Scientist: How does a small helical protein grip a surface that is mostly nonpolar, full of alanines, leucines and aromatic rings, but has basic residues at either end? That is the problem posed by the fluoride ion transporter CrcB from Pycnococcus provasolii.

The target sequence is: MSSVDPALLVGVALGGGAGAALRYAATCIQFNKTKCAYTITAINVTGSFILGAVSASPAFTPAARTILGVGVCGGFTTFSTFAMEGSAYVDRKAWHLLGAHVAANVVGSIAAARLGQAAALRLHKLNIVKKNK

The starting minibinder, 87 residues long, is: DELEEELKKLFKEFIKIIKKNKKVKKKLKEKEENNDDGNDDLLEELIKLELILEILAVFLFVMMFMYYIEKNDNNDEKDEKKKKKYK

Predicted starting complex, target first:
Amino acid sequence: MSSVDPALLVGVALGGGAGAALRYAATCIQFNKTKCAYTITAINVTGSFILGAVSASPAFTPAARTILGVGVCGGFTTFSTFAMEGSAYVDRKAWHLLGAHVAANVVGSIAAARLGQAAALRLHKLNIVKKNK
Amino acid sequence: DELEEELKKLFKEFIKIIKKNKKVKKKLKEKEENNDDGNDDLLEELIKLELILEILAVFLFVMMFMYYIEKNDNNDEKDEKKKKKYK
Repeated sequence: MSSVDPALLVGVALGGGAGAALRYAATCIQFNKTKCAYTITAINVTGSFILGAVSASPAFTPAARTILGVGVCGGFTTFSTFAMEGSAYVDRKAWHLLGAHVAANVVGSIAAARLGQAAALRLHKLNIVKKNK
Repeated sequence: DELEEELKKLFKEFIKIIKKNKKVKKKLKEKEENNDDGNDDLLEELIKLELILEILAVFLFVMMFMYYIEKNDNNDEKDEKKKKKYK
């Protein structure tokens, strides 16, 4: 079996740092007007869309897929913060908000990943159609 | 209130693009049934519309979730205050 590639490991680490930094910046954008109550859900859904697109796109090498997927998308999205927000809904006994929170982050992210895959394949098809003109 | 207005705008745009997509699909099907070559411009337009729909669907979903949480979280706080008032 192949061993860990040190260059790829560094790329994933840098991608993860960049992803986490983007998440942090996105949570700060909501500070002025609203609580950041729904920003993590938006991050997880959009990050899952992007991961779906990266995974399905033929434009990326395996290394770029890994850096963007495991690194950037992995750092950008967060299961632990989603879980902590869910725990806060449990504390408040806000069960319908907890239900919506779980559905959006789990079902919504799965749906977004599938839409991302479809979008990447459509973009590839579009480029082929443009080349044949 | 601002969120609700933005959500309404986004939903109207989504419906507009769905209608355009259906029209382009119908045109493309008619050209294929007539053995009409030279439909590359319609195919390109269809692919672009479907790509936009996929992106807008994600954005609309996020906006709808934000609206749901904002509306219902405020209501839960009001309900909690009413319960404390009557205890």

Colleague: The binder lays its second helix along the target's helices, with nonpolar side chains in the middle and acidic ones toward the ends. Every structure and outcome here is computed rather than measured, so any effect on binding is a prediction.

Scientist: What happens if we change the binder's asparagine 72 to glutamine and glutamate 77 to tryptophan?

Colleague: That variant scores below the start. The longer Gln72 keeps the target's His96 and reaches Leu97, but the binder's Asp73 loses its own contact with that leucine. Trp77 finds no lasting partner where glutamate grazed target Lys35. The start remains the working design.

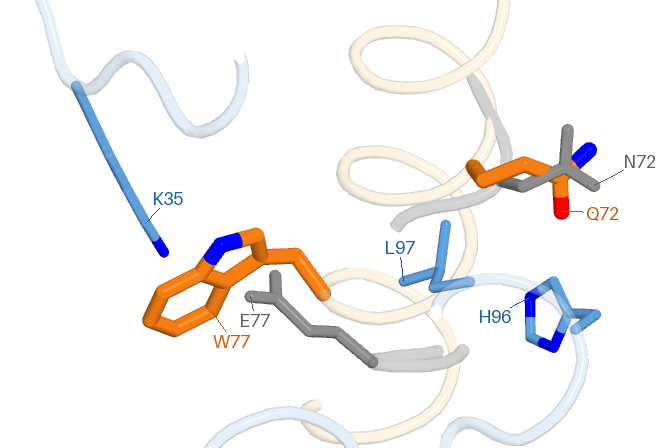
Asparagine 72 to glutamine and glutamate 77 to tryptophan near target Lys35, His96 and Leu97, with old side chains gray, new ones orange and target residues blue. Here and below, any dashes link polar atoms that lie close in one sampled model; the text follows the consensus of the predictions, so the two can differ.

Scientist: And isoleucine 18 to methionine with leucine 43 to glutamate?

Colleague: It comes out about level, so neither edit is kept. Position 18, in the binder's first helix, has no regular target contact either way. Glu43 gives up leucine's packing against target Val129, which suggests that this peripheral contact contributes little.

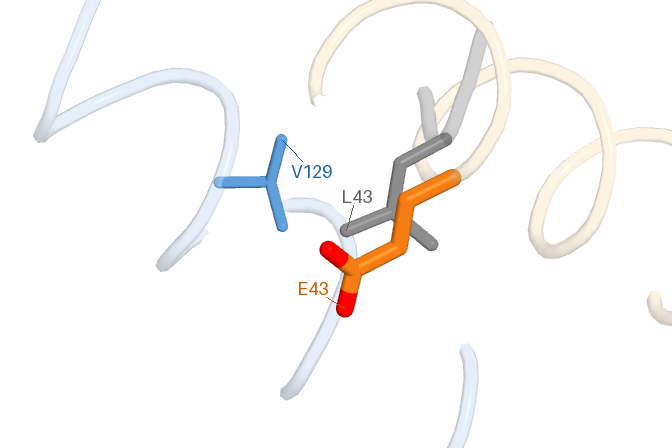
Leucine 43 to glutamate beside target Val129.

Scientist: What about valine 62 to isoleucine and aspartate 76 to leucine?

Colleague: This variant comes out ahead in the prediction and becomes the working design. Ile62 meets the same target residues, Ala42 and Val45, and its extra carbon may fill that nonpolar patch better. Position 76, in the third helix, trades a hydrogen bond to target His96 for a faint touch on Arg92. Either edit could account for the gain.

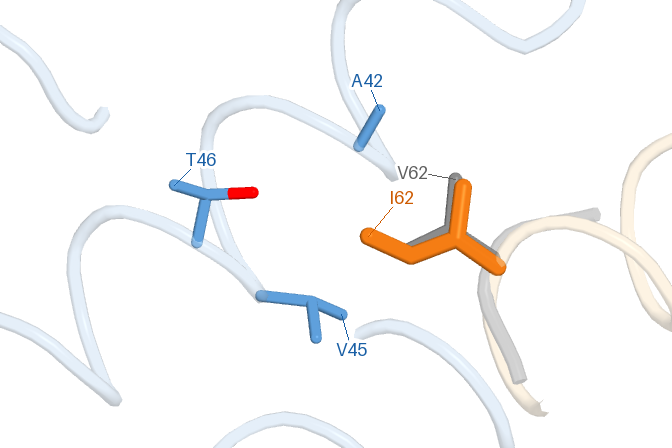
Valine 62 to isoleucine against target Ala42, Val45 and Thr46.

Scientist: From there, leucine 51 to glutamine, tyrosine 68 to serine and leucine 76 to tryptophan?

Colleague: It scores far below the working design. The binder can no longer be placed reliably, so there are no new contacts to read. Leu51 rested on target Ala119 and Tyr68 on target Ala100. A polar amide and a tiny serine would plausibly cover those methyl groups poorly, though Trp76 may contribute too.

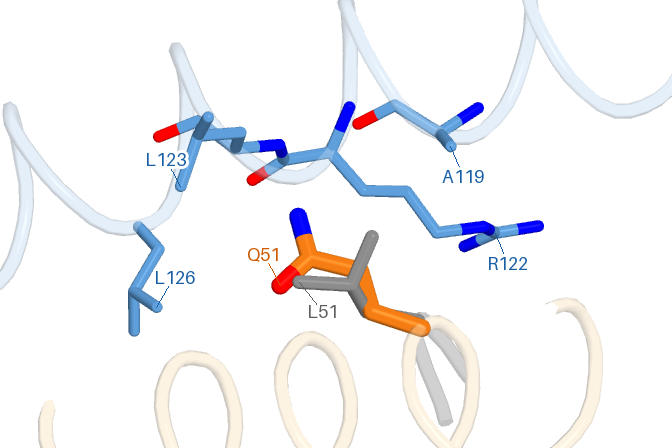
Leucine 51 to glutamine, overlaid on the earlier pose, near target Ala119, Arg122 and Leu123.

Scientist: Suppose we take isoleucine 47 to glutamate, methionine 66 to tryptophan and aspartate 73 to tryptophan.

Colleague: The variant falls far behind in the prediction, with no dependable binding mode. Ile47 lay against the target's Arg122, Lys125 and Leu126, Met66 against its Tyr38, and Asp73, in a loop, formed a salt bridge with its Arg92. Lost nonpolar packing, added bulk and a lost charge pair are all possible causes.

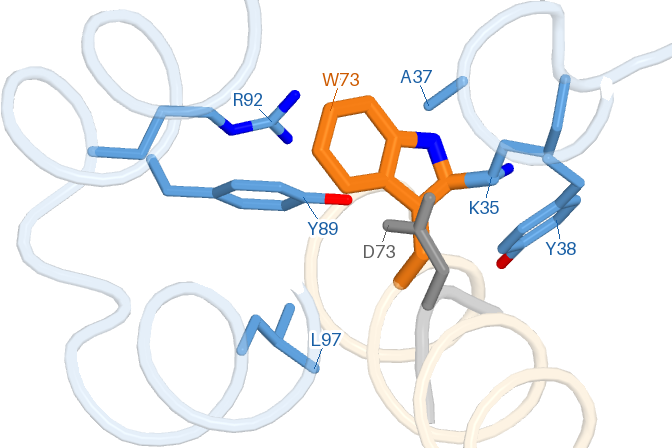
Aspartate 73 to tryptophan near target Tyr89, Arg92 and Leu97.

Scientist: How about glutamate 50 to lysine, phenylalanine 65 to tryptophan and tyrosine 68 to arginine?

Colleague: That scores far below the working design, and its placement is uncertain. Glu50 paired with target Arg122, which lysine should repel. Phe65 sat among target Tyr38, Thr41, Ala100, His101 and Ala104, where a larger ring may not fit. Arg68 would also bring a charge to that same Ala100.

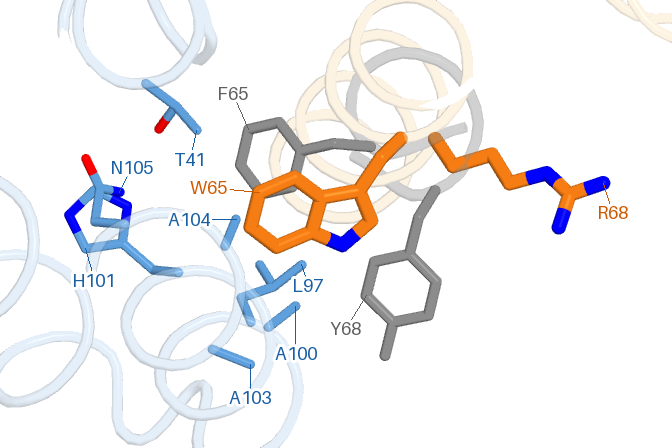
Phenylalanine 65 to tryptophan and tyrosine 68 to arginine, overlaid on the earlier pose, near target Thr41, Ala100, His101 and Ala104.

Scientist: Glutamate 54 to tryptophan, together with glutamate 70 to tryptophan?

Colleague: The prediction puts it far behind, without a trustworthy pose. Glu54 packed along target Leu115, Ala118, Ala119 and Arg122, hydrogen-bonded to the Ala119 backbone and formed a salt bridge with the arginine. Glu70 hydrogen-bonded to target Tyr38. Tryptophan has no carboxylate to reproduce those polar interactions.

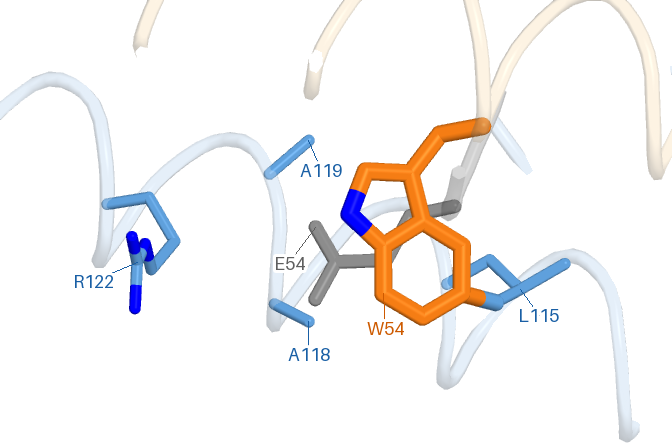
Glutamate 54 to tryptophan beside target Leu115, Ala118, Ala119 and Arg122.

Scientist: What do glutamate 50 to glycine and aspartate 73 to methionine do?

Colleague: They leave the variant far below the working design, with no convincing placement. Each removes a salt bridge, to target Arg122 and Arg92 respectively, so the binder may lose its hold at both ends. Glycine also tends to loosen a helix.

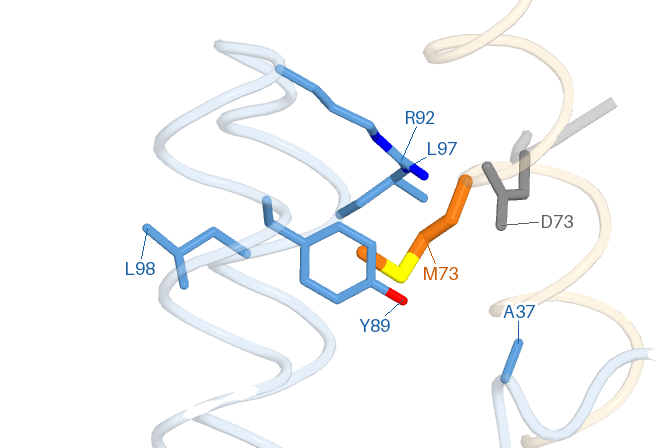
Aspartate 73 to methionine, overlaid on the earlier pose, near target Tyr89, Arg92 and Leu97.

Scientist: And glutamate 54 to valine with asparagine 72 to leucine?

Colleague: This comes out far behind in the prediction. Val54 packs against target Phe49 and Leu115, but the salt bridge and backbone hydrogen bond are gone. Leu72 sits more firmly on target His96 and Leu97, and the binder's Leu51 picks up target Arg122 and Leu123, while its Phe65 loses target Ala100. The added packing apparently cannot make up for the losses.

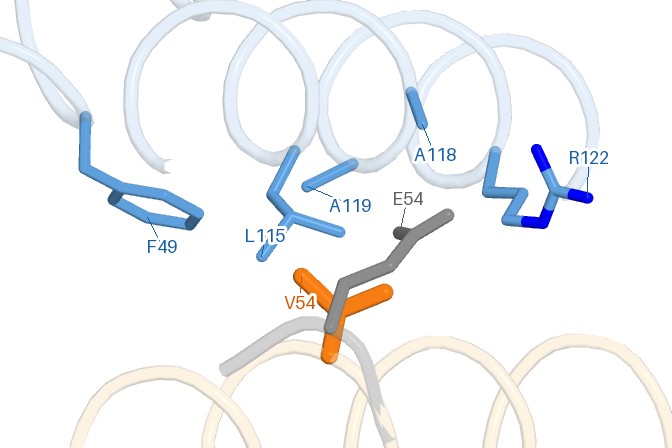
Glutamate 54 to valine among target Phe49, Leu115 and Arg122.

Scientist: What if glutamate 54 to valine comes with aspartate 73 to alanine and leucine 76 to tryptophan?

Colleague: It too scores far below the working design. Val54 makes the same exchange of polar bonds for packing. Ala73 drops the salt bridge to target Arg92 and only brushes Leu97, while Trp76 leans on that arginine. Two large losses sharing Val54 suggest that the glutamate matters, though neither isolates it.

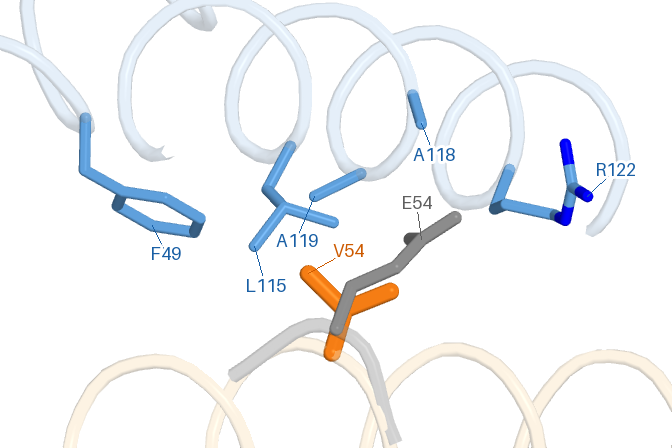
Glutamate 54 to valine near target Leu115, Ala118, Ala119 and Arg122.

Scientist: Consider glutamate 44 to aspartate, glutamate 50 to tryptophan and isoleucine 69 to phenylalanine.

Colleague: That variant lands far behind in the prediction, and its pose is unresolved. Glu44 lay along target Leu126 and Lys130 and paired with Lys133, which the shorter aspartate may not reach. Trp50 cannot form the salt bridge to target Arg122, and Phe69 adds bulk where isoleucine met target Tyr38.

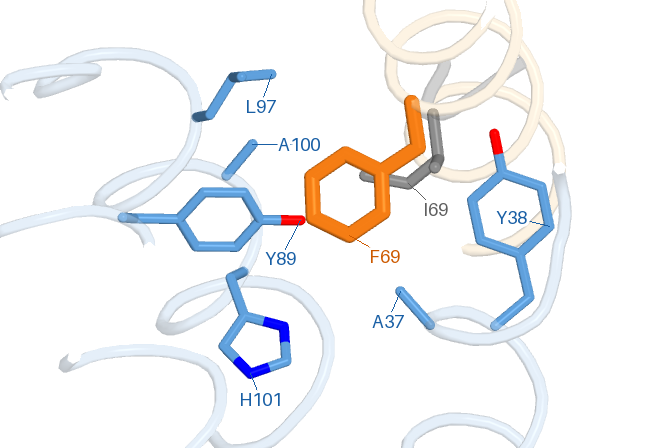
Isoleucine 69 to phenylalanine near target Tyr38, Tyr89 and Leu97.

Scientist: How does it fare with aspartate 41 to arginine, glutamate 50 to proline and phenylalanine 65 to tyrosine?

Colleague: It scores far below the working design, with no reliable placement. Arg41 puts a positive charge where aspartate paired with target Lys133. Pro50 removes the pairing with target Arg122 and probably distorts the helix. With those alongside, we can say little about adding a hydroxyl to the closely surrounded ring at 65.

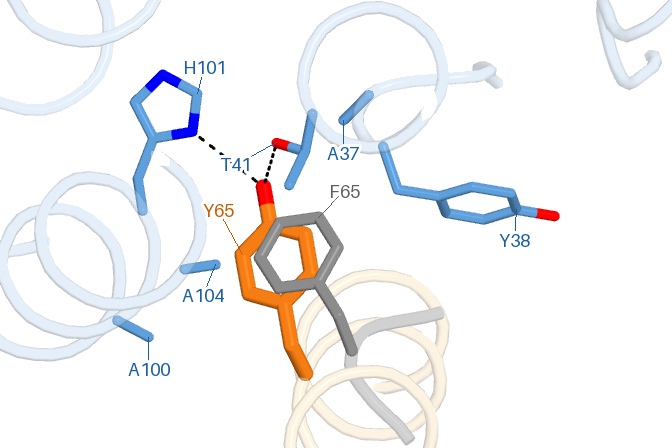
Phenylalanine 65 to tyrosine among target Tyr38, Thr41, Ala100, His101 and Ala104.

Scientist: And glutamate 50 to leucine with phenylalanine 65 to valine?

Colleague: The variant trails far behind in the prediction, again lacking a credible pose. Leucine suits a helix but cannot pair with target Arg122, and valine is probably too small to span the phenylalanine's pocket. Every Glu50 replacement so far has lost the pose, which points to its charge, although other edits always accompany it.

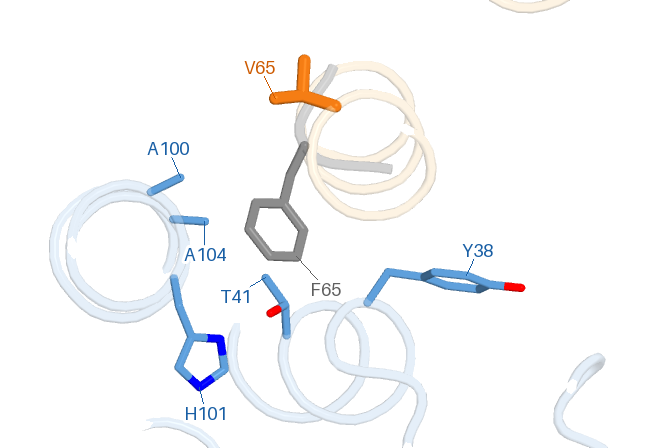
Phenylalanine 65 to valine among target Tyr38, Thr41, Ala100, His101 and Ala104.

Scientist: What about phenylalanine 65 to leucine and asparagine 72 to phenylalanine?

Colleague: This scores far below the working design. Leu65 keeps target Thr41 and Ala104 but loses Tyr38, Ala100 and His101, so the flat ring seems to fill that pocket better. Phe72 settles on target Leu97, the binder's Asp73 loses that contact, and its Glu54 stops packing against target Ala119.

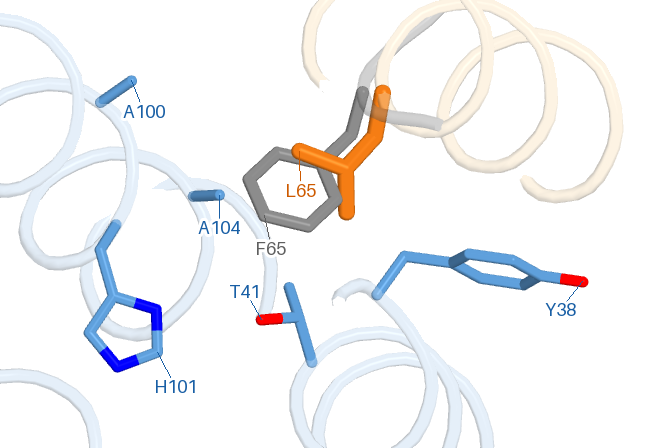
Phenylalanine 65 to leucine beside target Tyr38, Thr41, Ala100, His101 and Ala104.

Scientist: Suppose we change lysine 48 to isoleucine, isoleucine 62 to proline and glutamate 70 to aspartate.

Colleague: It comes out far behind in the prediction, and the binder shifts position. Ile48 keeps target Leu126 and removes a like charge near Lys130, while Asp70 gains a salt bridge to target Lys35. But Pro62 loses target Ala42 and only grazes Val45, and the binder's Phe61 loses target Val45 and Ala104. A proline disturbing the middle of the helix is the likely cause.

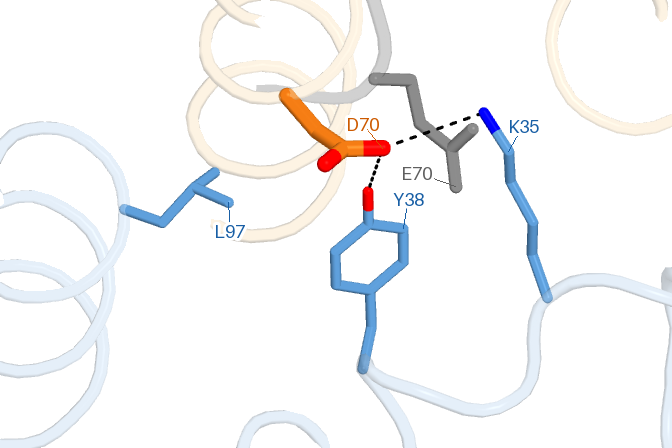
Glutamate 70 to aspartate near target Lys35, Tyr38 and Leu97, with the old binder overlaid on the new pose.

Scientist: Aspartate 41 to alanine and isoleucine 47 to valine?

Colleague: That scores below the working design. Ala41 gives up the salt bridge to target Lys133, and the binder's Glu44 slips off target Lys130. Val47 still meets target Arg122, Lys125 and Leu126, though with one carbon fewer. The lost charge pair or thinner packing could each explain it.

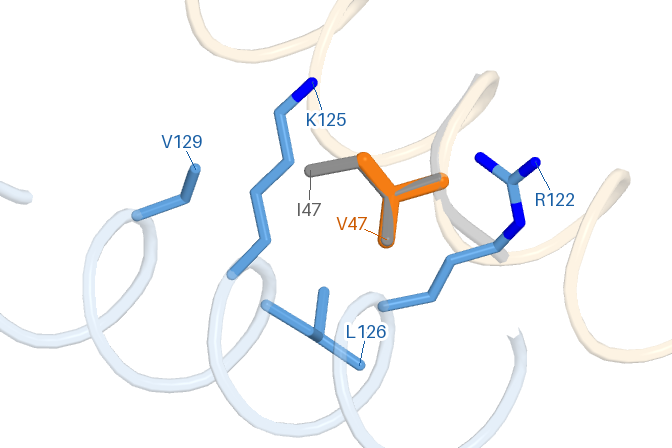
Isoleucine 47 to valine against target Arg122, Lys125 and Leu126.

Scientist: What happens with leucine 51 to phenylalanine and leucine 76 to tyrosine?

Colleague: The prediction puts this variant far behind and cannot place it with confidence. Leu51 sat against target Ala119, where a rigid ring may crowd the helices. Leu76 hardly reached target Arg92, so I suspect position 51 more, but the pair cannot be separated.

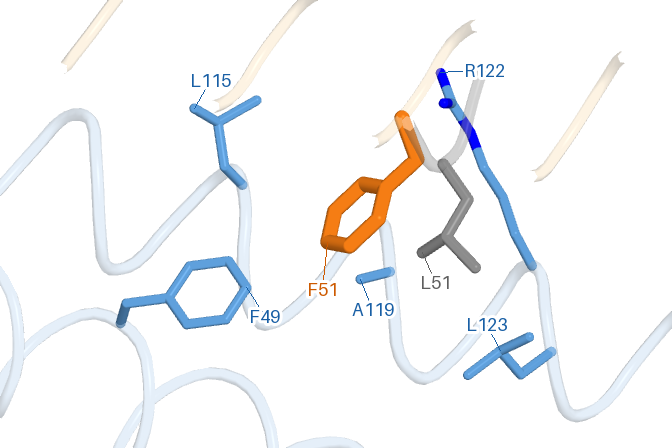
Leucine 51 to phenylalanine near target Phe49, Ala119, Arg122 and Leu123.

Scientist: And isoleucine 47 to leucine, leucine 51 to isoleucine and tyrosine 86 to histidine?

Colleague: This variant scores above the working design and replaces it. Leu47 keeps target Arg122, Lys125 and Leu126. Ile51 moves from target Ala119 to Arg122 and Leu123, and the binder's Ile55 gains target Phe49. Position 86 has no lasting contact before or after. Reshaping the side chains at the same size may improve the fit, but similar new contacts appeared in poorer variants, so they are not the whole explanation.

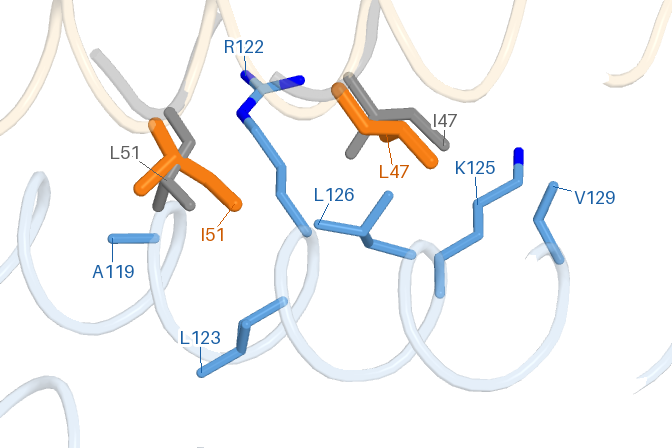
Isoleucine 47 to leucine and leucine 51 to isoleucine along target Ala119, Arg122, Leu123, Lys125 and Leu126.

Scientist: Which design is best overall?

Colleague: That last one, which scores above the start and has a confidently predicted interface. It carries Leu47, Ile51, Ile62, Leu76 and His86.

Its sequence is: DELEEELKKLFKEFIKIIKKNKKVKKKLKEKEENNDDGNDDLLEELLKLEIILEILAVFLFIMMFMYYIEKNDNNLEKDEKKKKKHK

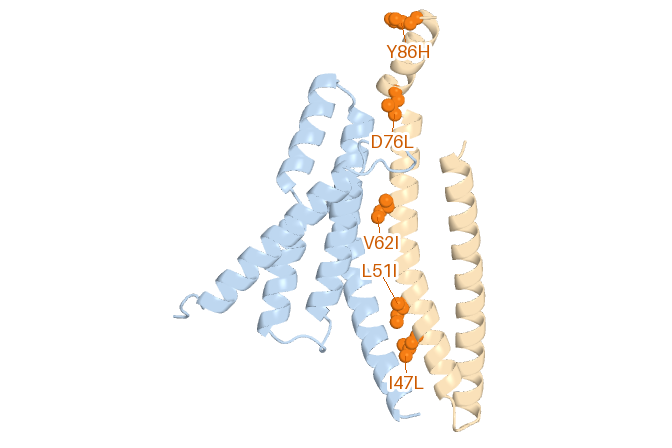
The whole final complex, with the target pale blue, the binder pale orange and side chains that differ from the start as orange spheres.

Scientist: So what does this target want from a binder?

Colleague: The predictions favor an unbroken helix with a nonpolar face and well-placed acids, though the grouped edits make each position's share an inference. They favor Glu50 and Glu54 around target Arg122, with Asp41 and Glu44 facing target Lys133 and Asp73 facing target Arg92. They favor phenylalanine at 65, in the pocket between target Tyr38 and His101, and medium-sized aliphatic side chains at 47, 51 and 62. The binder's Val58 and Phe61 complete the central packing, though neither is varied here.

The predictions disfavor proline or glycine in that helix, resizing the side chain at 65, a polar or aromatic residue at 51, and above all trading the acids beside target Arg122 for nonpolar bulk or positive charge.